# Substitutions in a minibinder against a response regulator receiver protein

The target was a response regulator receiver protein from Pleurocapsales.

Target sequence: MMTKSSQSVRLLIVEDYPDNRELLMIMLQAIGYQPDWVSNGQEAIALLEEQQYDVILMDCQMPEMDGYEATRVIRQREKSQRHTIIIGLTAHVMKGDRQKCLDAGMDDYLSKPIDLDKLIKILDNWLQTLAE

Starting minibinder: SPLKKATPEQKAFFDEVKERMAEVLRALKASYYSDKVSLEDVEKLLDDTLAFIDEHKEYALGYEAFLGEFLELAGNYATAIELVRLKQ

Modelled complex:
């Protein structure tokens, strides 16, 4: 009851590689989300000027503006007025990769290729915080 | 390219794997968005791709990490197929 339903969740995918994006769209739609998508960090920033999102899945490695830089810009614009949940998607799961995501202002991260079970669990975890 | 020093035969093998993986994704999209392809047919394409890889895996010698990336993707395709089946 207190958890926001997957149908009402505003989820944004930021991913520049079409095949990764298409697979992620299918997986998320199959579990009841209806995500929007953009293909780079600058498009994400521009979209956030027009739309509010509950969760962003942010690819960390993108050309021109990577996901870490995009996150820093989003946080600067949000200041204390709002906190969009940002989950990084990274190929790098080495020591320090978690801290790099956190230092940029991300709330959590997932390794690529995306494991659906881990994706479901991380979204469930963070969506609980939206009910409050 | 991770295949810069690969033989022509190894490059052809990985090109075929890439093409088959792209076909699985296209079939999954056709199944999910339009019902024009059965989910059973998507699963068969994935199974055929894995069988092709197993049958010709000697061509991945020295490139096992690169092949591993496709095998992880195949696992994610299998999970997506199962999830879509449960929603039907």
């Amino acid at each position: 009851m207190m958890t926001k339903s997957s149908q009402s969740v505003r989820l944004l995918i930021v991913e520049d590689y079409p095949d990764n994006r298409e697979l992620l769209m299918i997986m998320l739609q199959a579990i009841g989300y209806q995500p929007d998508w953009v293909s780079n960090g600058q498009e994400a920033i521009a979209l956030l000027e027009e739309q509010q999102y509950d969760v962003i899945l942010m690819d960390c490695q993108m050309p021109e503006m990577d996901g870490y830089e995009a996150t820093r810009v989003i946080r600067q614009r949000e200041k204390s007025q709002r906190h969009t949940i940002i989950i990084g998607l990274t190929a790098h799961v080495m020591k320090g990769d978690r801290q790099k995501c956190l230092d940029a202002g991300m709330d959590d991260y997932l390794s690529k290729p995306i494991d659906l079970d881990k994706l479901i669990k991380i979204l469930d975890n963070w969506l609980q915080t939206l009910a409050e | 390219s991770p295949l810069k020093k690969a033989t022509p035969e190894q490059k052809a093998f990985f090109d075929e794997v890439k093409e088959r993986m792209a076909e699985v994704l296209r079939a999954l999209k056709a199944s999910y968005y339009s019902d024009k392809v059965s989910l059973e047919d998507v699963e068969k394409l994935l199974d055929d791709t894995l069988a092709f890889i197993d049958e010709h895996k000697e061509y991945a010698l020295g490139y096992e990490a690169f092949l591993g990336e496709f095998l992880e993707l195949a696992g994610n395709y299998a999970t997506a197929i199962e999830l879509v089946r449960l929603k039907q």

All structures and binding outcomes below were computed, and none was tested by experiment.

## A80->L

The first variant enlarged A80, a residue in binder helix 3 that only grazed target L23 and M27. The substitution was predicted to be neutral, and the starting design remained the parent. The leucine packed against target I26 and M27, and binder K87 gained a hydrogen bond to the backbone of target A30. However, binder K29 lost target I26, and binder L83 lost target I31 and L116, so gains and losses may have cancelled.

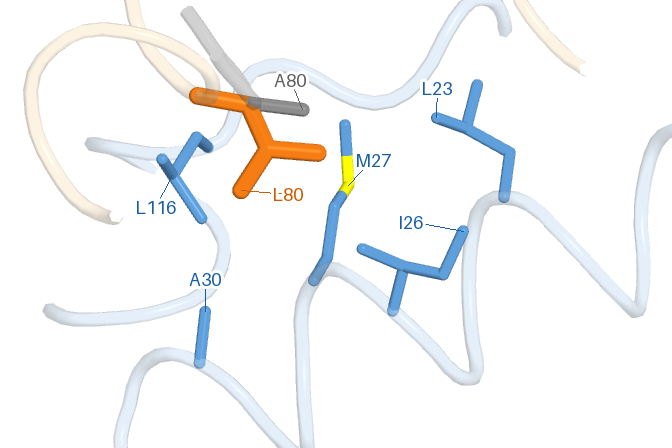
A80->L near target L23, I26, M27, A30 and L116, with the old side chain gray, the new one orange and target residues blue. The close-ups each come from a single predicted structure, whose polar contacts are dashed; the text counts only contacts that most of the models share.

## L73->Q

L73, also in helix 3, made marginal contact with target L23 before it was replaced by glutamine. This variant outperformed the parent in silico and took its place. Q73 formed a hydrogen bond with target N20, although binder L25 and K29 lost their packing against target L23 and I26, respectively. An amide with a polar partner probably suited this site better than a little-used hydrophobic side chain.

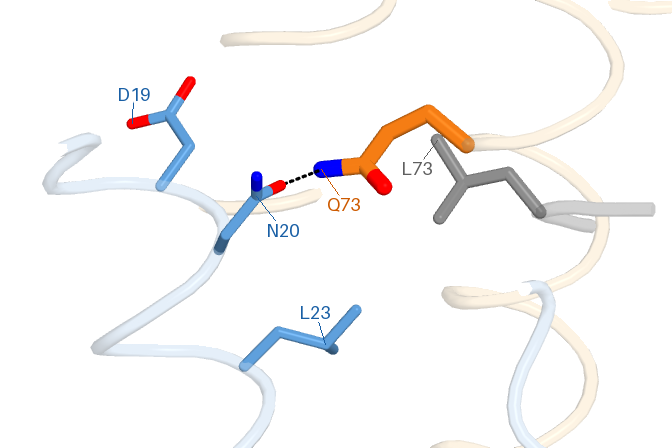
L73->Q beside target D19, N20 and L23.

## Y33->M

In binder helix 1, Y33 lay against target I26 and hydrogen-bonded to target Q29. With methionine there, predicted binding was much weaker, and the tyrosine was kept. M33 found no stable contact, and the return of binder L25 to target L23 did not compensate. Tyrosine offers both a rigid ring and a hydroxyl, and a flexible thioether apparently stood in for neither.

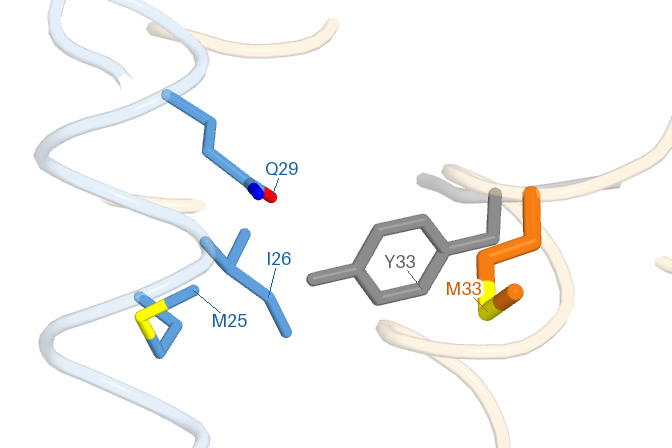
Y33->M with target M25, I26 and Q29.

## A80->S + L83->M

Two helix 3 residues changed together: A80, which rested against target L23 and M27, became serine, and L83, which contacted target M27, I31 and L116, became methionine. The pair was predicted to be strongly deleterious and was discarded. The variant could not be placed reliably on the target. A hydroxyl in a hydrophobic patch and the loss of leucine's branched shape were both plausible costs, but their effects could not be separated.

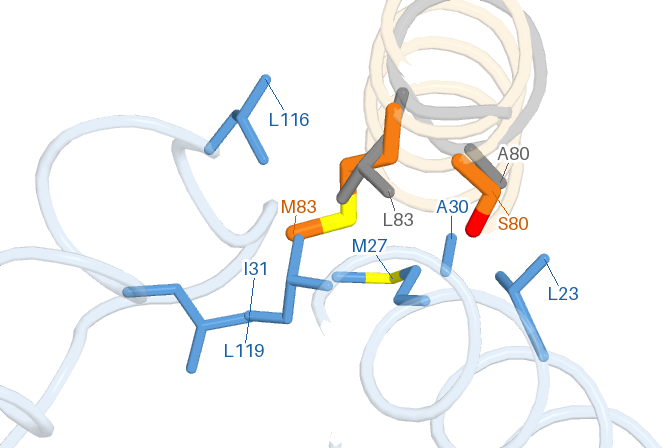
A80->S + L83->M among target L23, M27, A30, I31, L116 and L119.

## L86->M

Near the end of helix 3, L86 just brushed target L116. Exchanging it for methionine left predicted binding essentially unchanged, and the parent stood. M86 made no persistent contact, which suggested that the leucine had contributed little in this background.

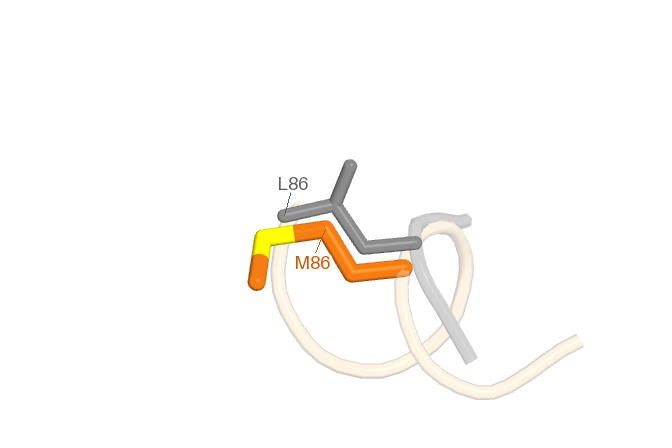
L86->M, with the old binder superposed on the new pose and no target residue near enough to draw.

## Y32->F + K87->A

This variant altered both contacting helices. Y32 in helix 1 packed against target I26, Q29 and A30 and hydrogen-bonded to the A30 backbone, while K87 in helix 3 touched target A30 and I31. The variant was predicted to bind more tightly, and both substitutions were carried forward.

F32 retained the tyrosine's packing partners without the hydrogen bond, A87 kept target A30, and binder T79 gained contact with target M27. Trimming polar groups around target A30 may have let the helices settle more closely, though neither substitution could be credited alone.

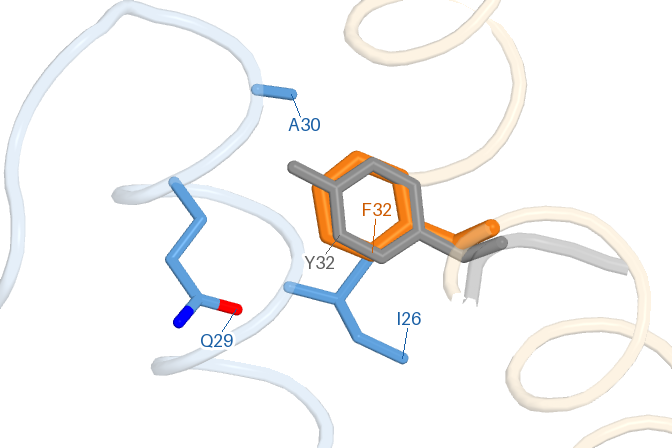
Y32->F against target I26, Q29 and A30.

## Y77->F

Y77 in helix 3 leaned on target L23, and its replacement by phenylalanine removed only the hydroxyl. Predicted binding was much stronger, making this variant the new parent. The ring still met target L23, and neighbouring binder N76 gained contact with target M27. The hydroxyl had made no hydrogen bond to the target, so removing it may have spared the cost of burying an unpaired polar group. The small change in contacts did not by itself explain so large an effect.

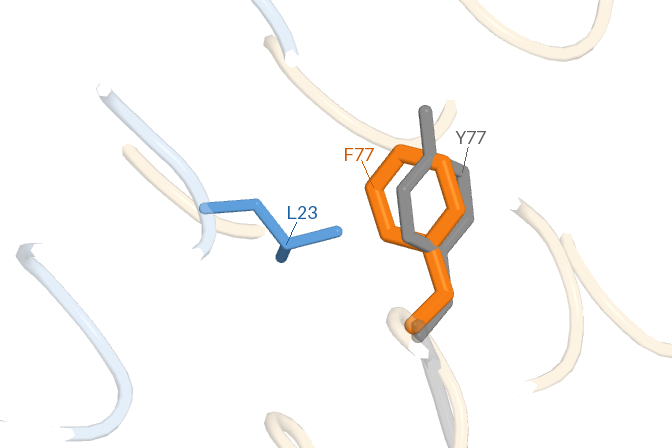
Y77->F next to target L23.

## A78->S

A78 in helix 3 had no lasting contact with the target. Serine at this position was predicted to be neutral and was not adopted. It did not engage the target either, consistent with a small change outside the binding face.

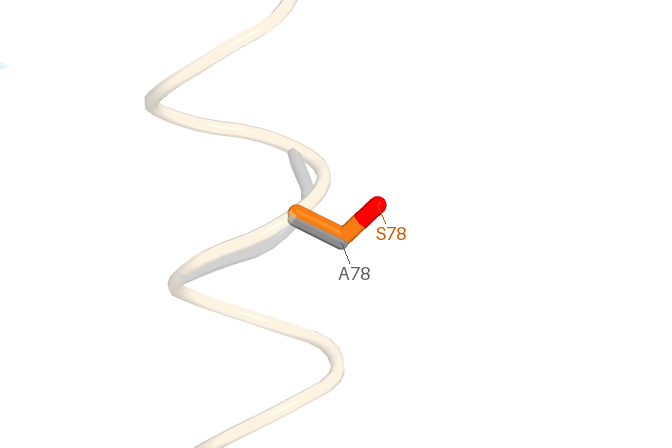
A78->S, with no target residue close enough to be shown.

## E69->F

E69, another helix 3 residue without a stable target partner, was changed to phenylalanine. The variant performed about as well as the parent in silico, so the glutamate stayed. F69 reached target Y17, and binder L25 gained contact with target E22. An aromatic contact at the rim may have been too exposed to add much: a larger interface was not automatically a better one.

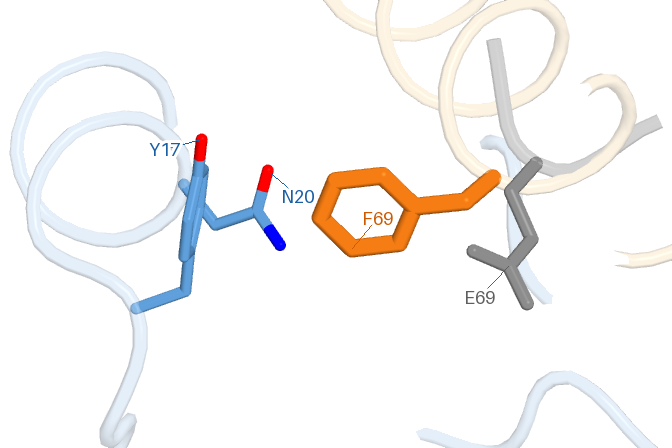
E69->F near target Y17 and N20.

## L86->M in the F77-containing parent

Methionine was tried again at position 86, where the leucine now packed against target L116. The substitution was again predicted to be neutral, and leucine was retained. M86 preserved the contact, suggesting that either hydrophobic side chain could cover this edge of the site.

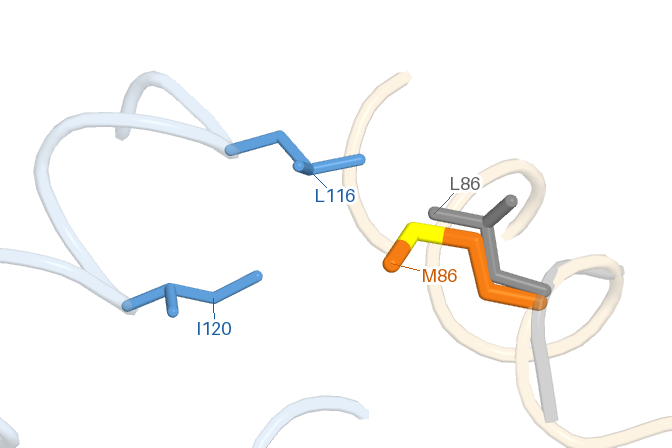
L86->M beside target L116 and I120.

## E72->V

E72 in helix 3 lay against the target loop residues K112 and P113. With valine in its place, predicted binding was about the same, and the parent was unchanged. V72 touched both residues too. The glutamate had formed no salt bridge with target K112, so its contribution probably came from packing more than from charge.

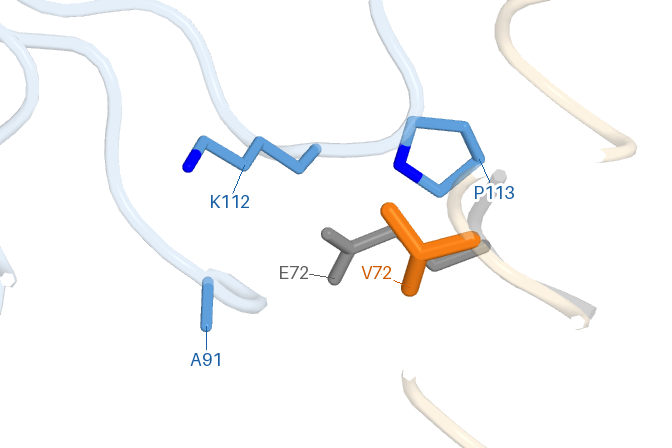
E72->V with target A91, K112 and P113.

## K29->M + E82->F

Two charged binder residues were made hydrophobic. K29 in helix 1 had packed against target E22 and formed a salt bridge with it, and E82 in helix 3 had contacted target L116. The variant greatly underperformed the parent in silico and was dropped. No dependable binding pose emerged. Methionine could not have preserved the salt bridge, but this variant did not reveal how much either substitution mattered.

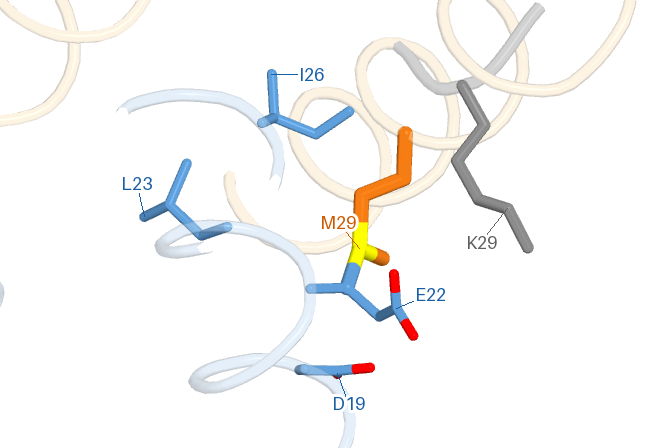
K29->M near target D19, E22, L23 and I26.

## L28->Y

L28 in helix 1, which sat against target I26, was replaced by tyrosine. The variant was predicted to bind much more weakly, and leucine stayed. Its position on the target was too uncertain for contacts to be assigned. One possibility was that the longer, polar-tipped ring did not fit where the binder met the target helix.

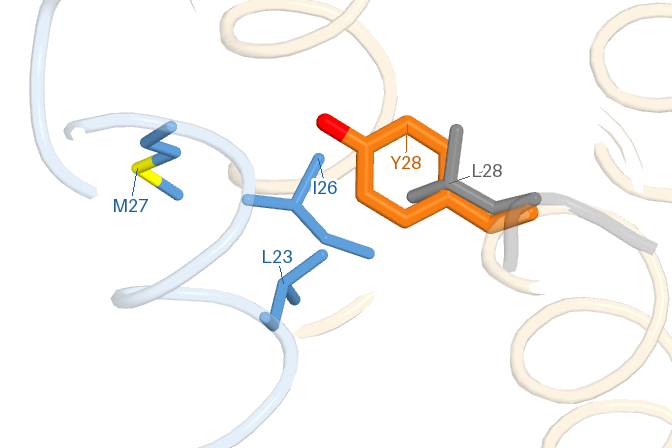
L28->Y, with the variant superposed on the parent's pose, near target L23, I26 and M27.

## E82->F

Phenylalanine was next introduced alone at E82, the helix 3 neighbour of target L116. It was predicted to be strongly deleterious and was not kept. F82 still touched target L116, but binder L86 lost that contact, and binder N76 lost target L23 and M27. The ring may have shifted helix 3 out of its seat. This substitution could thus have accounted for the result of K29->M + E82->F, leaving the value of the K29 salt bridge unresolved.

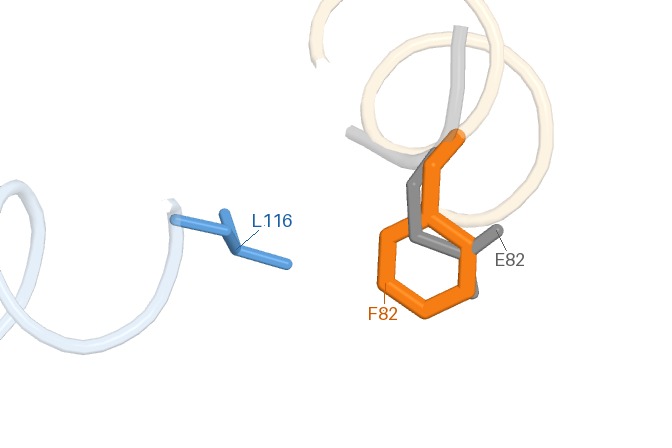
E82->F beside target L116.

## F77->W

F77, in contact with target L23, was enlarged to tryptophan. Predicted binding became far weaker, so phenylalanine was retained. W77 still reached target L23, but binder N76 lost the contact with target M27 that had appeared with Y77->F. Phenylalanine was the smallest of the three aromatic residues tried here and the only one without a polar group, and either property might have explained the preference.

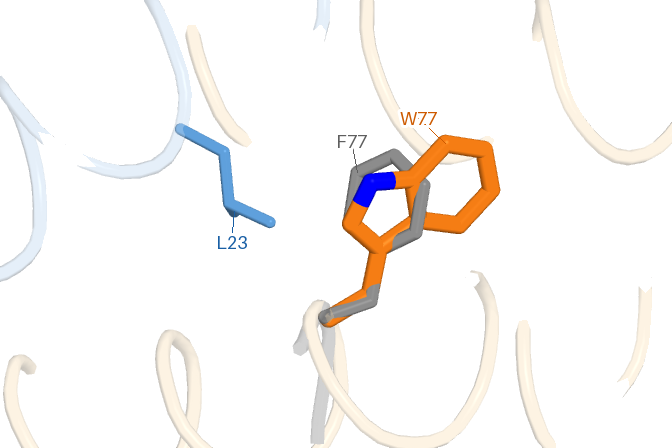
F77->W against target L23.

## L83->W

L83 in helix 3 spanned target M27, I31 and L116. Its tryptophan variant underperformed by a wide margin in silico and was set aside. W83 kept only target L116, and farther along the helix binder E72 lost target K112 and P113 while binder N76 lost target L23. Such distant losses suggested that the indole was too large for this hydrophobic site and displaced the helix.

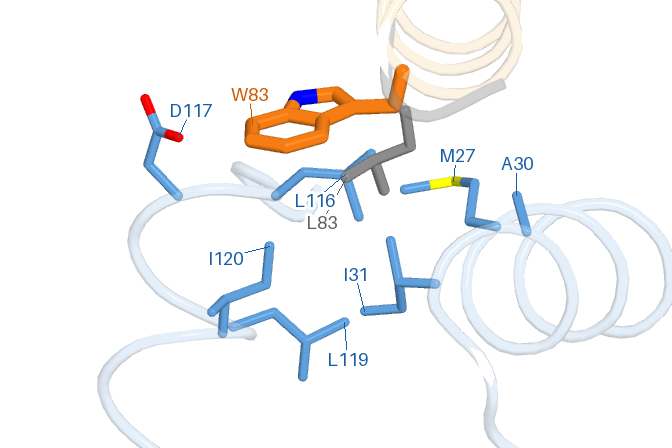
L83->W among target residues including M27, I31, L116 and L119.

## E72->Y

Tyrosine replaced E72, which lay against target K112 and P113. The variant was predicted to bind far more weakly than the parent, which was kept. Y72 held on to target P113 but not K112, and binder N76 lost target L23. Because valine had been tolerated, the loss of charge was an unlikely cause; a bulky ring more probably fitted poorly against the target loop.

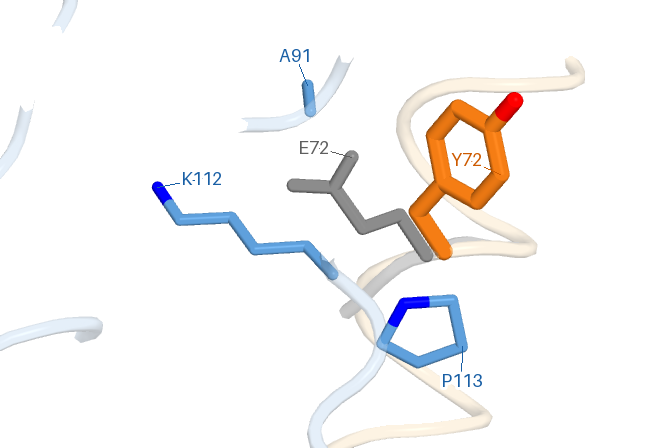
E72->Y near target A91, K112 and P113.

## T79->I

T79 in helix 3 packed against target M27 and L116 and hydrogen-bonded to the backbone of target I114. Changing it to isoleucine was predicted to be highly deleterious, and threonine remained. I79 only skimmed those three residues, while binder N76, L83 and L86 lost target M27, I31 and L116, respectively. Isoleucine shares threonine's branching but is larger and lacks the hydroxyl, so it probably removed an anchor while crowding the site.

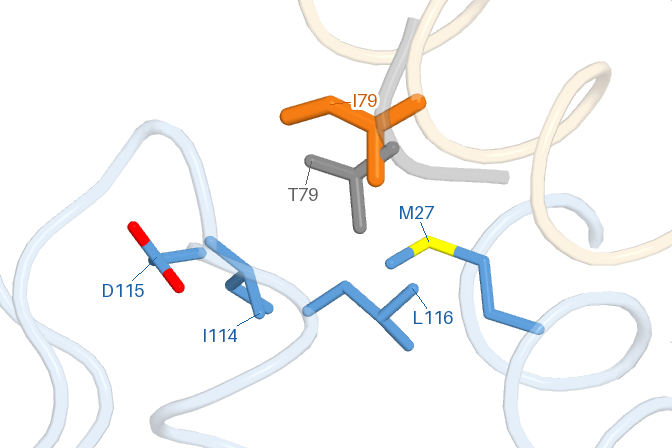
T79->I with target M27, I114, D115 and L116.

## A87->L

A87, at the end of helix 3, touched target A30 and was replaced by leucine. This variant markedly underperformed in silico and was not adopted. L87 maintained the contact, but binder N76 lost target M27 and binder L86 lost target L116. Branched bulk may have propped the helix away from the target, whereas the original lysine, though long, could bend aside.

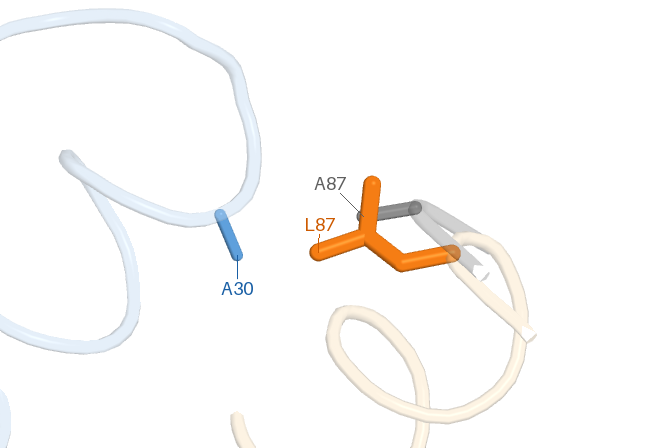
A87->L next to target A30.

## L73->Q + Y32->F + K87->A + Y77->F

The best design overall combined these four substitutions. It was predicted to bind much more tightly than the starting design, and its interface was modelled with confidence.

Final minibinder: SPLKKATPEQKAFFDEVKERMAEVLRALKASFYSDKVSLEDVEKLLDDTLAFIDEHKEYALGYEAFLGEFLEQAGNFATAIELVRLAQ

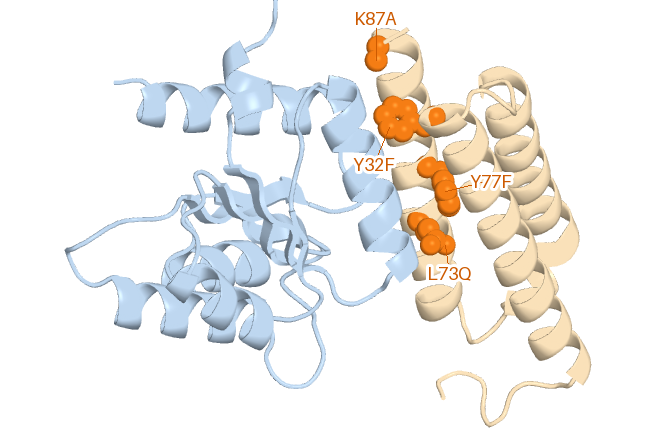
The whole final complex, with the target pale blue, the binder pale orange and the side chains that differ from the start as orange spheres.

## What the predictions favored

The predictions favored two binder helices fitted closely over the hydrophobic surface formed by target L23, I26, M27, A30, I31 and L116. On helix 1, this meant leucine at position 28 and aromatic rings at 32 and 33. Phenylalanine sufficed at 32, whereas tyrosine at 33, with its hydrogen bond to target Q29, was much preferred to methionine. Binder L25 contacted target D19 and binder K29 paired with target E22, although neither contribution was tested in isolation.

On helix 3, the largest predicted gain came from phenylalanine at 77, against target L23. The favored arrangement also had leucine at 83 and alanine at 80 and 87, with leucine tolerated at 80. Small polar side chains suited the target loop, where binder N76, which was never varied, and T79 both hydrogen-bonded to the backbone of target I114. Glutamine was preferred to leucine at 73, though its hydrogen bond to target N20 was not among the final design's steady contacts. Binder positions 69, 78 and 86 accepted the substitutions tried without benefit, as did 72 with valine.

The predictions chiefly disfavored extra bulk where the binder already met the target: tyrosine at 28 or 72, tryptophan at 77 or 83, phenylalanine at 82 and leucine at 87. They also disfavored nonpolar replacements for the hydrogen-bonding Y33 and T79, and the combination A80->S + L83->M. Larger side chains often kept a local contact while others were lost along the helix, so the modelled interface appeared to reward side chains that let the whole of helix 3 stay seated.